# Shaping a minibinder against GroES

A leucine on a strand of GroES, the co-chaperonin from Alkaliphilus oremlandii, offers a binder a hydrophobic foothold among polar and charged neighbours. An 82-residue helical minibinder began with its third helix over this leucine.

Target sequence: MNIKPLGDRVVIKRVEAEETTKSGIVLPGSAKEQPQLAEVMAVGPGGVIEGKEVVMEVKVGDKVIFSKYAGTEVKFDGVEYTILKQSDILAVVE

Starting binder: DEIYRRYRRVLRLIRRKGYSARLFRRNFRYQLQRAYDRAKEEEEEEEEEEEEDEEERERRIRRRRRRYVYDWLYEAYETISQ

Here is the predicted structure of the unmutated complex.
């Protein structure tokens, strides 16, 4: 992946909802409110951002819950990513 | 006080879902400061005819800040609870 986020930015890719349940059925409701679950693809270096020290705590490969109104969607090599600030990440799935 | 109660409600939800709350706790402190800065800037831009009551201005700033933090906590709760 060629995207290098700057500062406190994080590149995520939405985890496509599993369209199958354990029974193999695709549920119509799975698309109506996209889960704000994503995988971290790249992490910025952090540092002093707008006068504040930012330490990046997420890592590439983490699964995260993020604010649906946050970030900027970009398309790169036919793949959609979202670039957002770490402060827009609400939780890390363990 | 009410801010803190709502914050703890989101923390409990995060733990109930089995997620890590570490980043949310750090971001809460960030959001408190950001909400204050935003509320202060908006009061400075909307300053009326004269500033005769500094204490009332500060109360308006605190009310705006609370609203921004409440909105953020509400969205977090809704998003995580899905």
């Amino acid at each position: 992946m060629n995207i290098k986020p700057l500062g406190d930015r994080v590149v995520i890719k939405r985890v496509e909802a599993e369209e199958t349940t354990k029974s193999g059925i695709v549920l119509p409701g799975s698309a109506k409110e996209q889960p704000q679950l994503a995988e971290v693809m790249a992490v910025g270096p952090g540092g002093v951002i707008e006068g504040k020290e930012v330490v990046m705590e997420v890592k590439v490969g983490d699964k995260v819950i993020f604010s649906k109104y946050a970030g900027t969607e970009v398309k790169f090599d036919g793949v959609e990513y979202t670039i957002l600030k770490q402060s827009d990440i609400l939780a890390v799935v363990e | 006080d009410e801010i803190y109660r709502r914050y703890r409600r989101v923390l409990r939800l995060i733990r109930r879902k089995g997620y890590s709350a570490r980043l949310f706790r750090r971001n809460f402190r960030y959001q408190l400061q950001r909400a204050y800065d935003r509320a202060k800037e908006e009061e400075e831009e909307e300053e009326e005819e004269e500033e005769e009551d500094e204490e009332e201005r500060e109360r308006r700033i605190r009310r705006r800040r609370r609203r921004y933090v409440y909105d953020w906590l509400y969205e977090a709760y809704e998003t995580i609870s899905q």

All structures and binding effects here were computed, and would need experiments to confirm them.

The leucine was target Leu90. Nearby, the binder's second helix used Asn27 to hydrogen-bond to the backbone of target Gln86 and Ile89, and formed salt bridges with target Lys52 and Glu57. Each mutant was made by changing the current lead, the best binder up to that point. Residues belong to the binder unless marked as the target's.

## Mutant 1

The first mutant had lysine in place of Arg26, phenylalanine in place of Tyr30, isoleucine in place of Glu52 and leucine in place of Ile80. Arg26 had paired with target Glu57, Tyr30 had contacted target Lys85 and Ser87, and Ile80 had rested on target Leu90. Glu52, in a loop, had no steady partner.

The mutant was predicted to perform better than the starting design and became the current lead. Lys26 kept the salt bridge and added a hydrogen bond to the backbone of target Val55, while Leu80 also reached target Ile65. These gains may have outweighed losing the tyrosine's hydrogen bond to target Lys85, although no change was isolated.

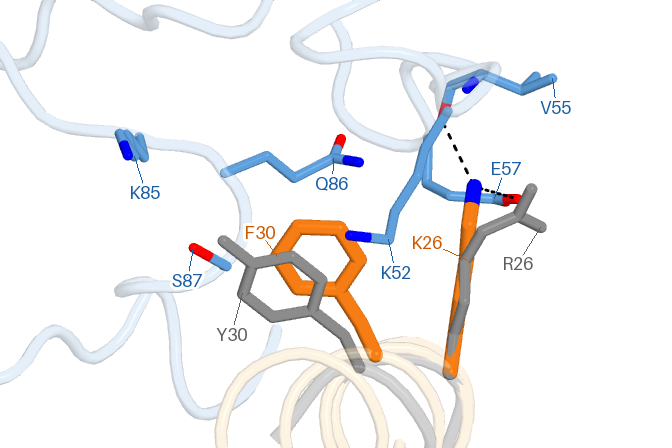
Lysine in place of Arg26 and phenylalanine in place of Tyr30, with old side chains gray, new ones orange, and target residues including Val55, Glu57 and Lys85 blue. Only one of the repeated predictions is pictured each time, with dashes for its possible hydrogen bonds; only those that persist from model to model count as bonds in the text.

## Mutant 2

Helix 2 received serine in place of Gln33, which had grazed target Lys52, and arginine in place of Glu41, which had no lasting contact.

The pair strengthened predicted binding and was kept. Ser33 hydrogen-bonded to target Lys52, and Phe30 settled against the same lysine, while Arg41 remained unpaired. The shorter serine may have given that lysine room, though the altered charge could also have mattered.

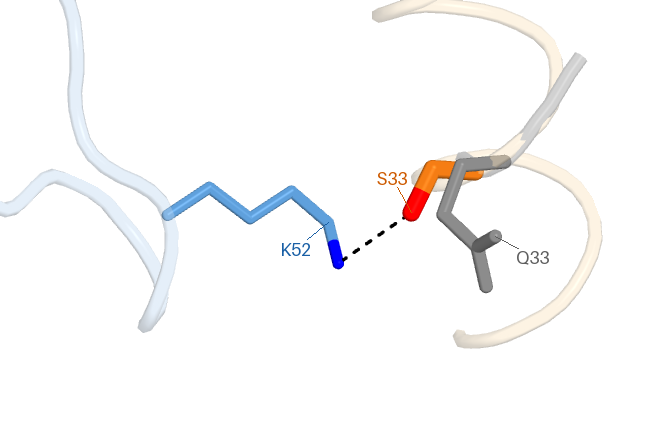
Serine in place of Gln33, beside target Lys52.

## Mutant 3

This mutant had arginine in place of Ser20, a loop residue hydrogen-bonded backbone to backbone with target Val92, and tyrosine in place of Arg34, which had paired with target Glu50 near target Lys85.

The changes made a looser predicted binder and were dropped. Arg20 formed a salt bridge with target Glu94 but lost the backbone bond, and Tyr34 hydrogen-bonded to target Glu50. Phe30, Ser33 and Leu80 lost some packing, suggesting a poorer overall fit.

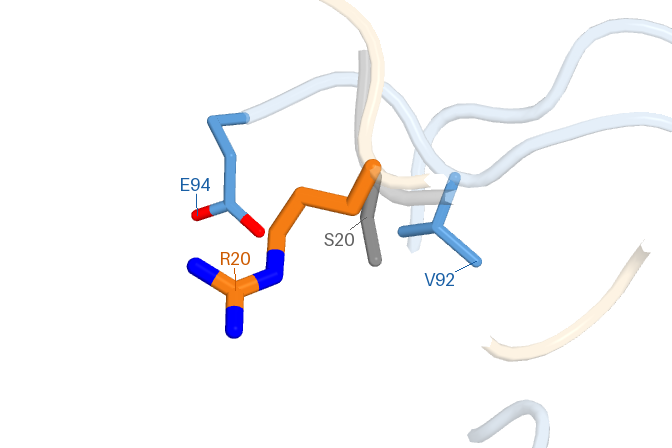
Arginine in place of Ser20, near target Val92 and Glu94.

## Mutant 4

Next came glutamine in place of Ser33, phenylalanine in place of Ala76, tyrosine in place of Glu78 and tryptophan in place of Thr79. Ser33 had bonded to target Lys52. In helix 3, Ala76 and Thr79 had covered target Leu90, and Glu78 had met target Lys68 and Tyr69.

The changes seemed to hurt predicted binding badly and were discarded. No reliable pose emerged. Large rings may not have fitted where helix 3 lay close to the target.

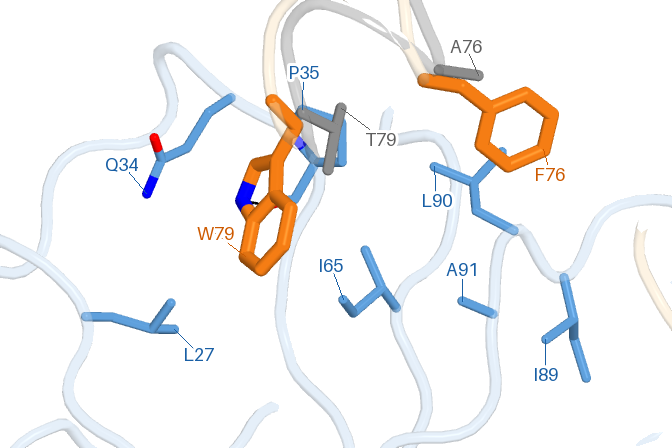
Tryptophan in place of Thr79 and phenylalanine in place of Ala76, near target Ile65 and Leu90, with the old binder overlaid on the new pose.

## Mutant 5

The changes were leucine in place of Tyr19, which had covered target Ile65, Ala91 and Val93, and tryptophan in place of Glu78, the partner of target Lys68 and Tyr69.

This mutant was expected to bind about as well as the current lead, which stayed. Leu19 lost target Val93, and Trp78 only brushed target Tyr69. A new hydrogen bond from Gln31 to target Ser87 may have compensated.

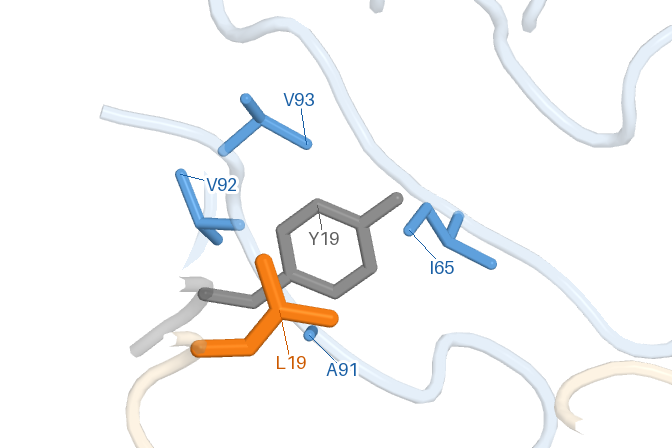
Leucine in place of Tyr19, near target Ile65, Ala91 and Val93.

## Mutant 6

This mutant carried tyrosine in place of Arg22, glutamate in place of Ser33, serine in place of Glu75 and tryptophan in place of Thr79. The old residues had contacted the target at Glu57, Lys52, Tyr69, and Gln36 with Leu90, respectively.

It was predicted to perform far worse than the current lead and was dropped. Its placement was uncertain. Trp79, shared with mutant 4, again suggested crowding, but was never tested alone.

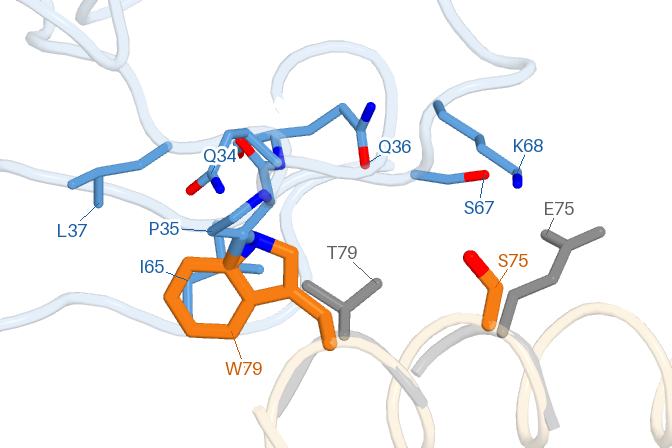
Tryptophan in place of Thr79 and serine in place of Glu75, near target Gln36, Ser67 and Lys68, with the old binder overlaid on the new pose.

## Mutant 7

Tyrosine in place of Arg34, the salt-bridge partner of target Glu50, was combined with leucine in place of Arg57, which had no steady contact.

The pair left predicted binding about as it was and was not kept. Tyr34 leaned on target Glu50, Arg41 took over the salt bridge, and Trp72 bonded to the backbone of target Ser87. Losses elsewhere, including Asp37's bridge to target Lys52, may have cancelled these gains.

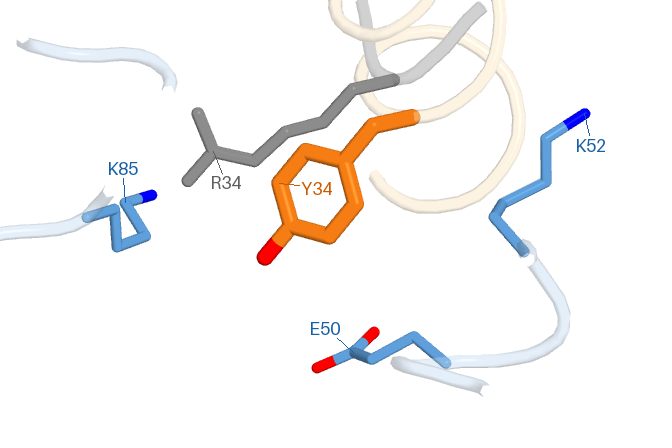
Tyrosine in place of Arg34, near target Glu50, Lys52 and Lys85.

## Mutant 8

Two reversions put tyrosine in place of Phe30, which had touched target Lys52, Val54 and Ser87, and isoleucine in place of Leu80, which had touched target Ile65 and Leu90.

The modelled binder was neither tighter nor looser, so the current lead stood. Tyr30 kept the same partners, while Ile80 lost target Ile65. Either aromatic ring apparently served, and the leucine's extra reach seemed dispensable.

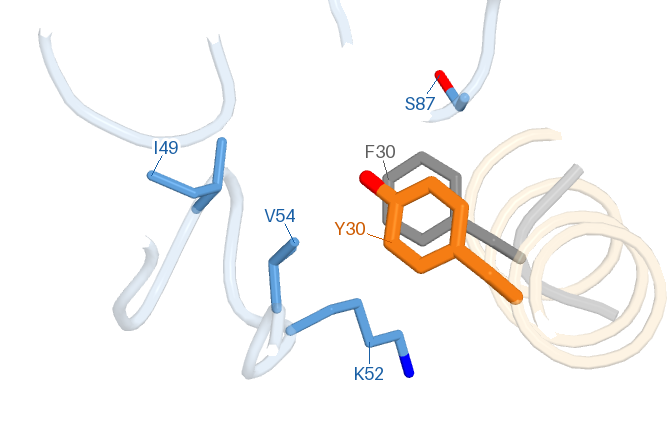
Tyrosine in place of Phe30, among target Ile49, Lys52, Val54 and Ser87.

## Mutant 9

This mutant had lysine in place of Ser33, methionine in place of Glu75, leucine in place of Ala76 and glutamine in place of Glu78. Ser33 had met target Lys52, Ala76 target Leu90, and both glutamates target Tyr69.

The changes seemed to hurt severely in the prediction and were abandoned. No dependable pose was found. Lys33 may have repelled target Lys52, or Leu76 may have crowded target Leu90.

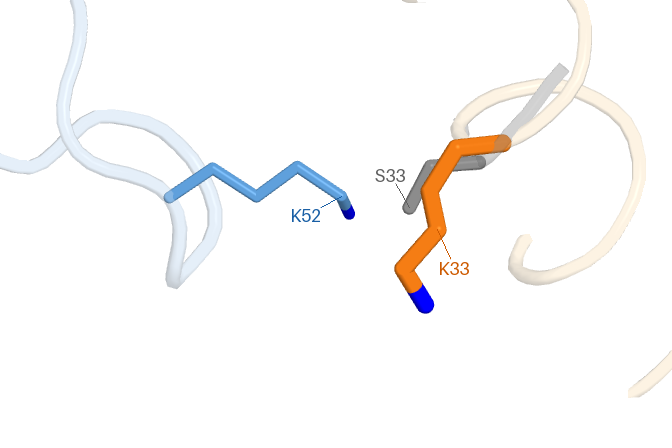
Lysine in place of Ser33, with target Lys52.

## Mutant 10

Helix 2 received arginine in place of Lys26, tyrosine in place of Phe30, asparagine in place of Gln31 and tyrosine in place of Arg34. Lys26 and Arg34 had paired with target Glu57 and Glu50, respectively. Phe30 had lain against target Ser87, which Gln31 only skimmed.

The mutant was expected to bind less avidly than the current lead and was dropped. Arg26 kept the lysine's contacts, Asn31 remained marginal, and Tyr34 hydrogen-bonded to target Glu50. Tyr30 lost target Val54, however, and Phe24 lost target Leu90, so poorer hydrophobic packing was a possible cause.

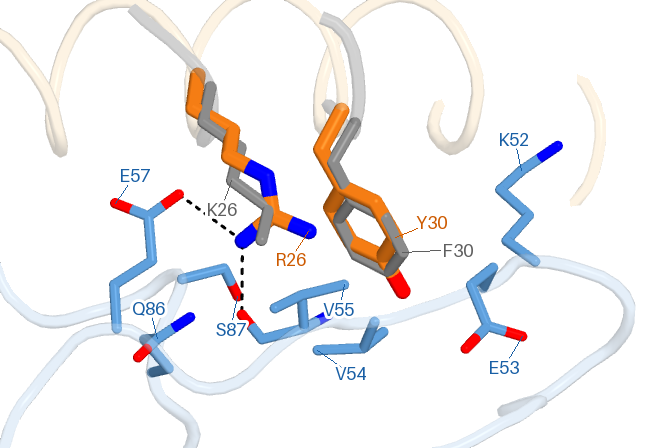
Arginine in place of Lys26 and tyrosine in place of Phe30, near target Val54, Glu57 and Ser87.

## Mutant 11

The changes were leucine in place of Arg6, tyrosine in place of Arg34 and isoleucine in place of Glu43. Only Arg34 had engaged the target, pairing with its Glu50 while close to its like-charged Lys85.

This mutant was predicted to perform better and became the current lead. Tyr34 lay against target Glu50, Arg41 bridged to that glutamate, and Gln31 and Trp72 hydrogen-bonded to target Ser87. Mutant 7 had gained much the same without benefit, so contacts alone did not explain the improvement.

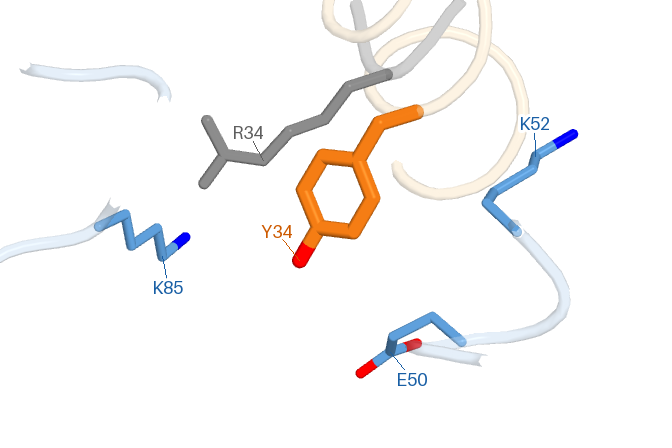
Tyrosine in place of Arg34, with target Glu50, Lys52 and Lys85.

## Mutant 12

This mutant carried glutamate in place of Ile14, alanine in place of Phe24 and histidine in place of Gln82. Ile14, in helix 1, had brushed target Leu90 and Ala91, Phe24 had pressed on target Leu90, and the terminal Gln82 had met target Glu33.

The set greatly weakened predicted binding and was discarded. No pose could be trusted. Adding a charge and removing a ring beside target Leu90 plausibly spoiled its hydrophobic cover.

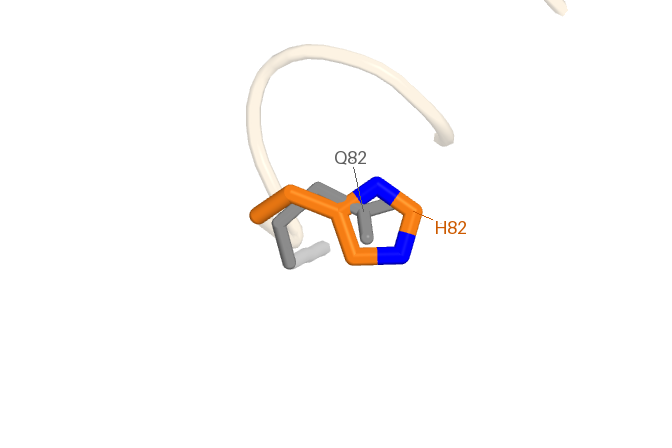
Histidine in place of Gln82, with the old binder overlaid on the new pose and no target residue near enough to draw.

## Mutant 13

Helix 3 received glutamate in place of Asp71, glutamine in place of Tyr74 and arginine in place of Glu75. Only Glu75 had a steady partner, target Tyr69.

The changes made a slightly tighter predicted binder and were carried forward. Arg75 grazed target Ser67 and Lys68, and Thr79 gained contact with that lysine. A subtle settling of the helix may have accounted for the gain.

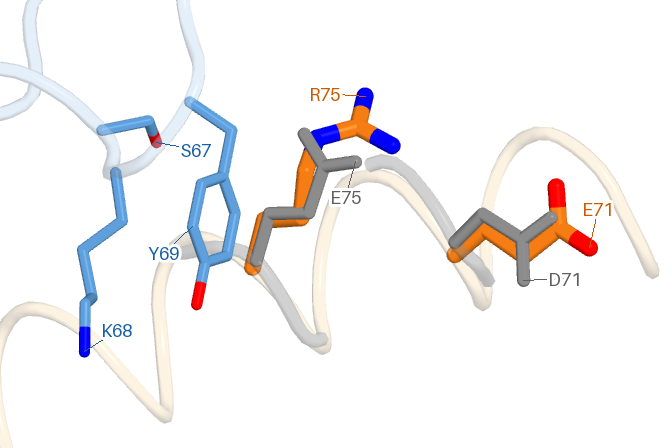
Arginine in place of Glu75 and glutamate in place of Asp71, with target Ser67, Lys68 and Tyr69.

## Mutant 14

Next came leucine in place of both Tyr19 and Arg57, alanine in place of Ile61 and arginine in place of Tyr68. Only Tyr19 had consistently touched the target, at its Ile65, Ala91 and Val93.

The changes seemed to do nothing to predicted binding and were not kept. Leu19 retained target Ala91 and Val93, suggesting that a smaller hydrophobic side chain sufficed.

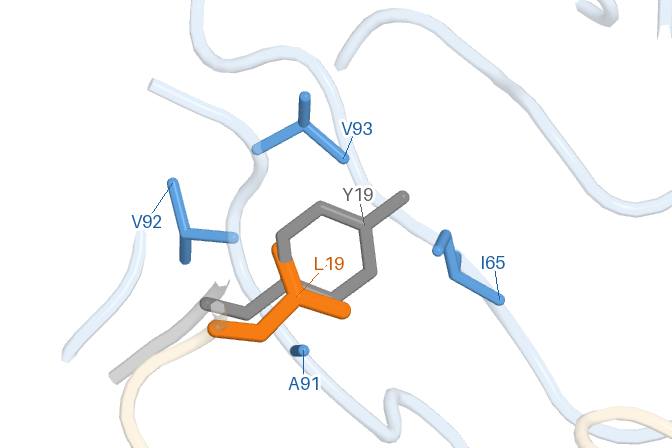
Leucine in place of Tyr19, with target Ile65, Ala91 and Val93.

## Mutant 15

This mutant had methionine in place of Phe24, glycine in place of Glu49 and aspartate in place of Glu78. Phe24 had rested on target Leu90, Glu78 had by now only skimmed target Lys68, and Glu49 had no steady partner.

It was expected to bind about as well as the current lead, which remained. Met24 touched target Leu90 lightly, and Asp78 made no lasting contact. Methionine perhaps preserved enough nonpolar surface to substitute for the ring.

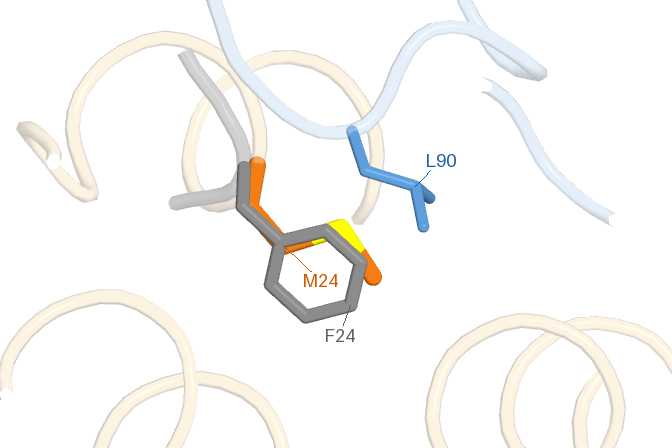
Methionine in place of Phe24, beside target Leu90.

## Mutant 16

The changes were leucine in place of both Ile14 and Tyr19, methionine in place of Phe24 and alanine in place of Asp37. The three hydrophobic residues had lain along the target strand from its Leu90 to Val93, while Asp37 had paired with target Lys52.

The mutant was predicted to perform slightly better and became the current lead. Leu14 remained peripheral, Leu19 kept target Ala91, and Met24 covered target Leu90. Ala37 traded the salt bridge for contact with target Glu50, and Phe30 reached target Ile49 and Ser87. This broader packing may have supplied the small gain.

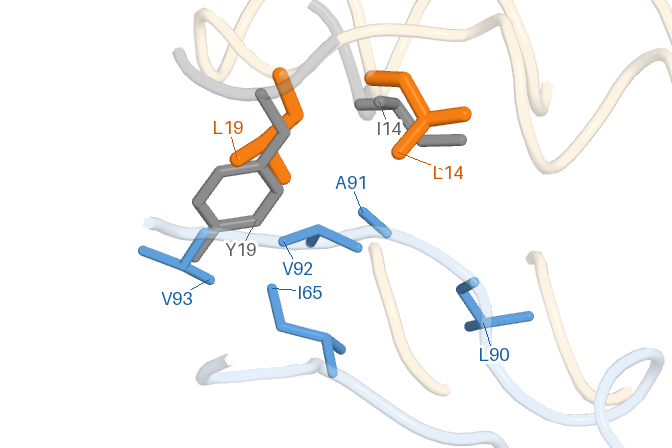
Leucine in place of both Tyr19 and Ile14, near target Ile65, Leu90 and Ala91.

## Mutant 17

This mutant carried methionine in place of Leu14, glutamate in place of Lys26 and aspartate in place of Ala37. Leu14 had brushed target Leu90 and Ala91, Lys26 had paired with target Glu57, and Ala37 had touched target Glu50.

The set weakened computed binding and was dropped. Met14 stayed peripheral and Asp37 regained target Lys52, but Glu26 had no steady partner. Putting a negative charge opposite target Glu57 was a likely cost, although not isolated.

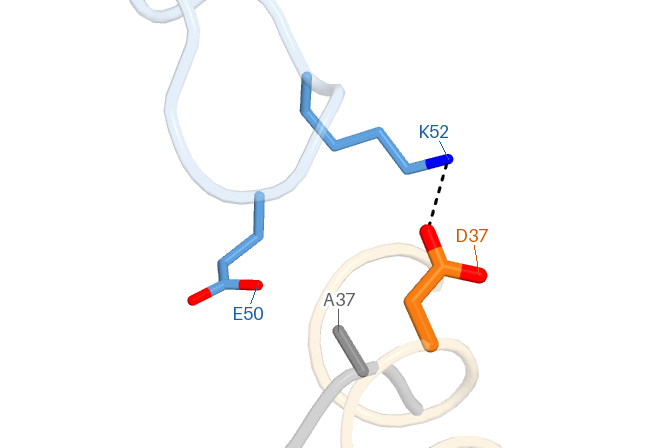
Aspartate in place of Ala37, near target Glu50 and Lys52.

## Mutant 18

Helix 2 received phenylalanine in place of Met24, glutamine in place of Asn27 and threonine in place of Gln31. Met24 had covered target Leu90, Asn27 had hydrogen-bonded to the backbone of target Gln86 and Ile89, and Gln31 to target Ser87.

The modelled binder was neither tighter nor looser and was not kept. Phe24 held target Leu90 and Gln27 lay against target Gln86 and Ser87, but those hydrogen bonds disappeared. New contacts, including a bond from Tyr68 to target Lys85, may have compensated.

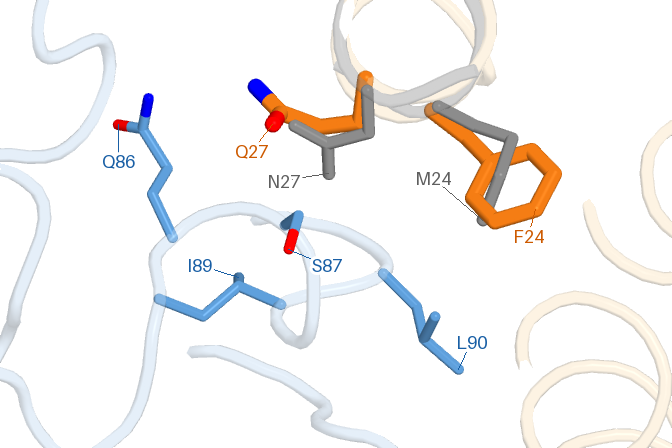
Glutamine in place of Asn27 and phenylalanine in place of Met24, near target Gln86, Ser87, Ile89 and Leu90.

## Mutant 19

This mutant had phenylalanine in place of Met24, arginine in place of Lys26, glutamate in place of Arg29 and aspartate in place of Ala37. Arg29 had no steady partner; the others had met target Leu90, Glu57 and Glu50, respectively.

The changes seemed to make no difference to predicted binding, and the current lead stood. Phe24 and Arg26 kept the same partners, and Asp37 paired with target Lys52. Conserving hydrophobicity at position 24 and positive charge at 26 apparently sufficed.

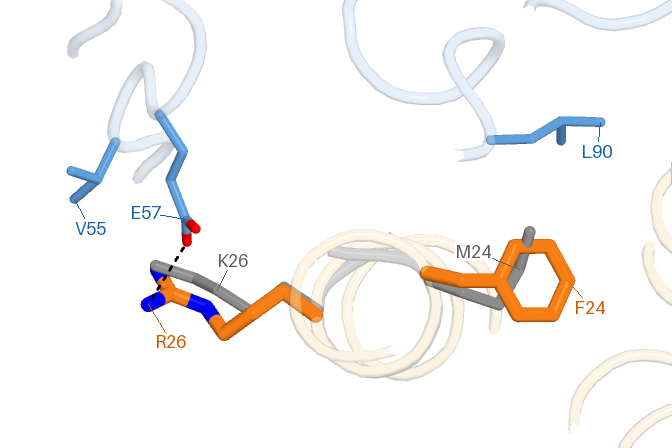
Arginine in place of Lys26 and phenylalanine in place of Met24, with target Val55, Glu57 and Leu90.

## The resulting design

Mutant 16 was the best overall, with a confidently modelled interface and far better predicted binding than the start.

Final binder: DEIYRLYRRVLRLLRRKGLSARLMRKNFRFQLSYAYARAKREIEEEEEEEEIDEEERERRIRRRRRRYVYEWLQRAYETLSQ

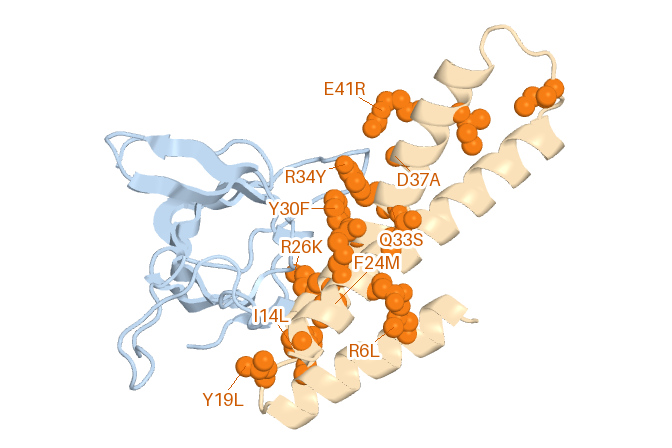
The final complex, with the target pale blue, the binder pale orange, and side chains that differ from the start as orange spheres.

## What GroES wants from a binder

The predictions favored a hydrophobic cover for target Leu90, with methionine or phenylalanine at binder position 24, leucine or isoleucine at 80, and the compact Ala76 and Thr79. Leucine or tyrosine at 19 covered target Ala91.

Along helix 2, they favored positive charges at 22 and 26 facing target Glu57, an aromatic ring at 30, serine at 33 beside target Lys52, and Tyr34, Ala37 and Arg41 around target Glu50. Asn27, Gln31 and Trp72 supplied hydrogen bonds around target Ser87, though those from 27 and 31 appeared replaceable.

The predictions disfavored mutants with bulk at 76 or 79, negative charge at 26, arginine at 20, or glutamate at 14 together with alanine at 24. Each came with other changes, so these cautions remain inferences.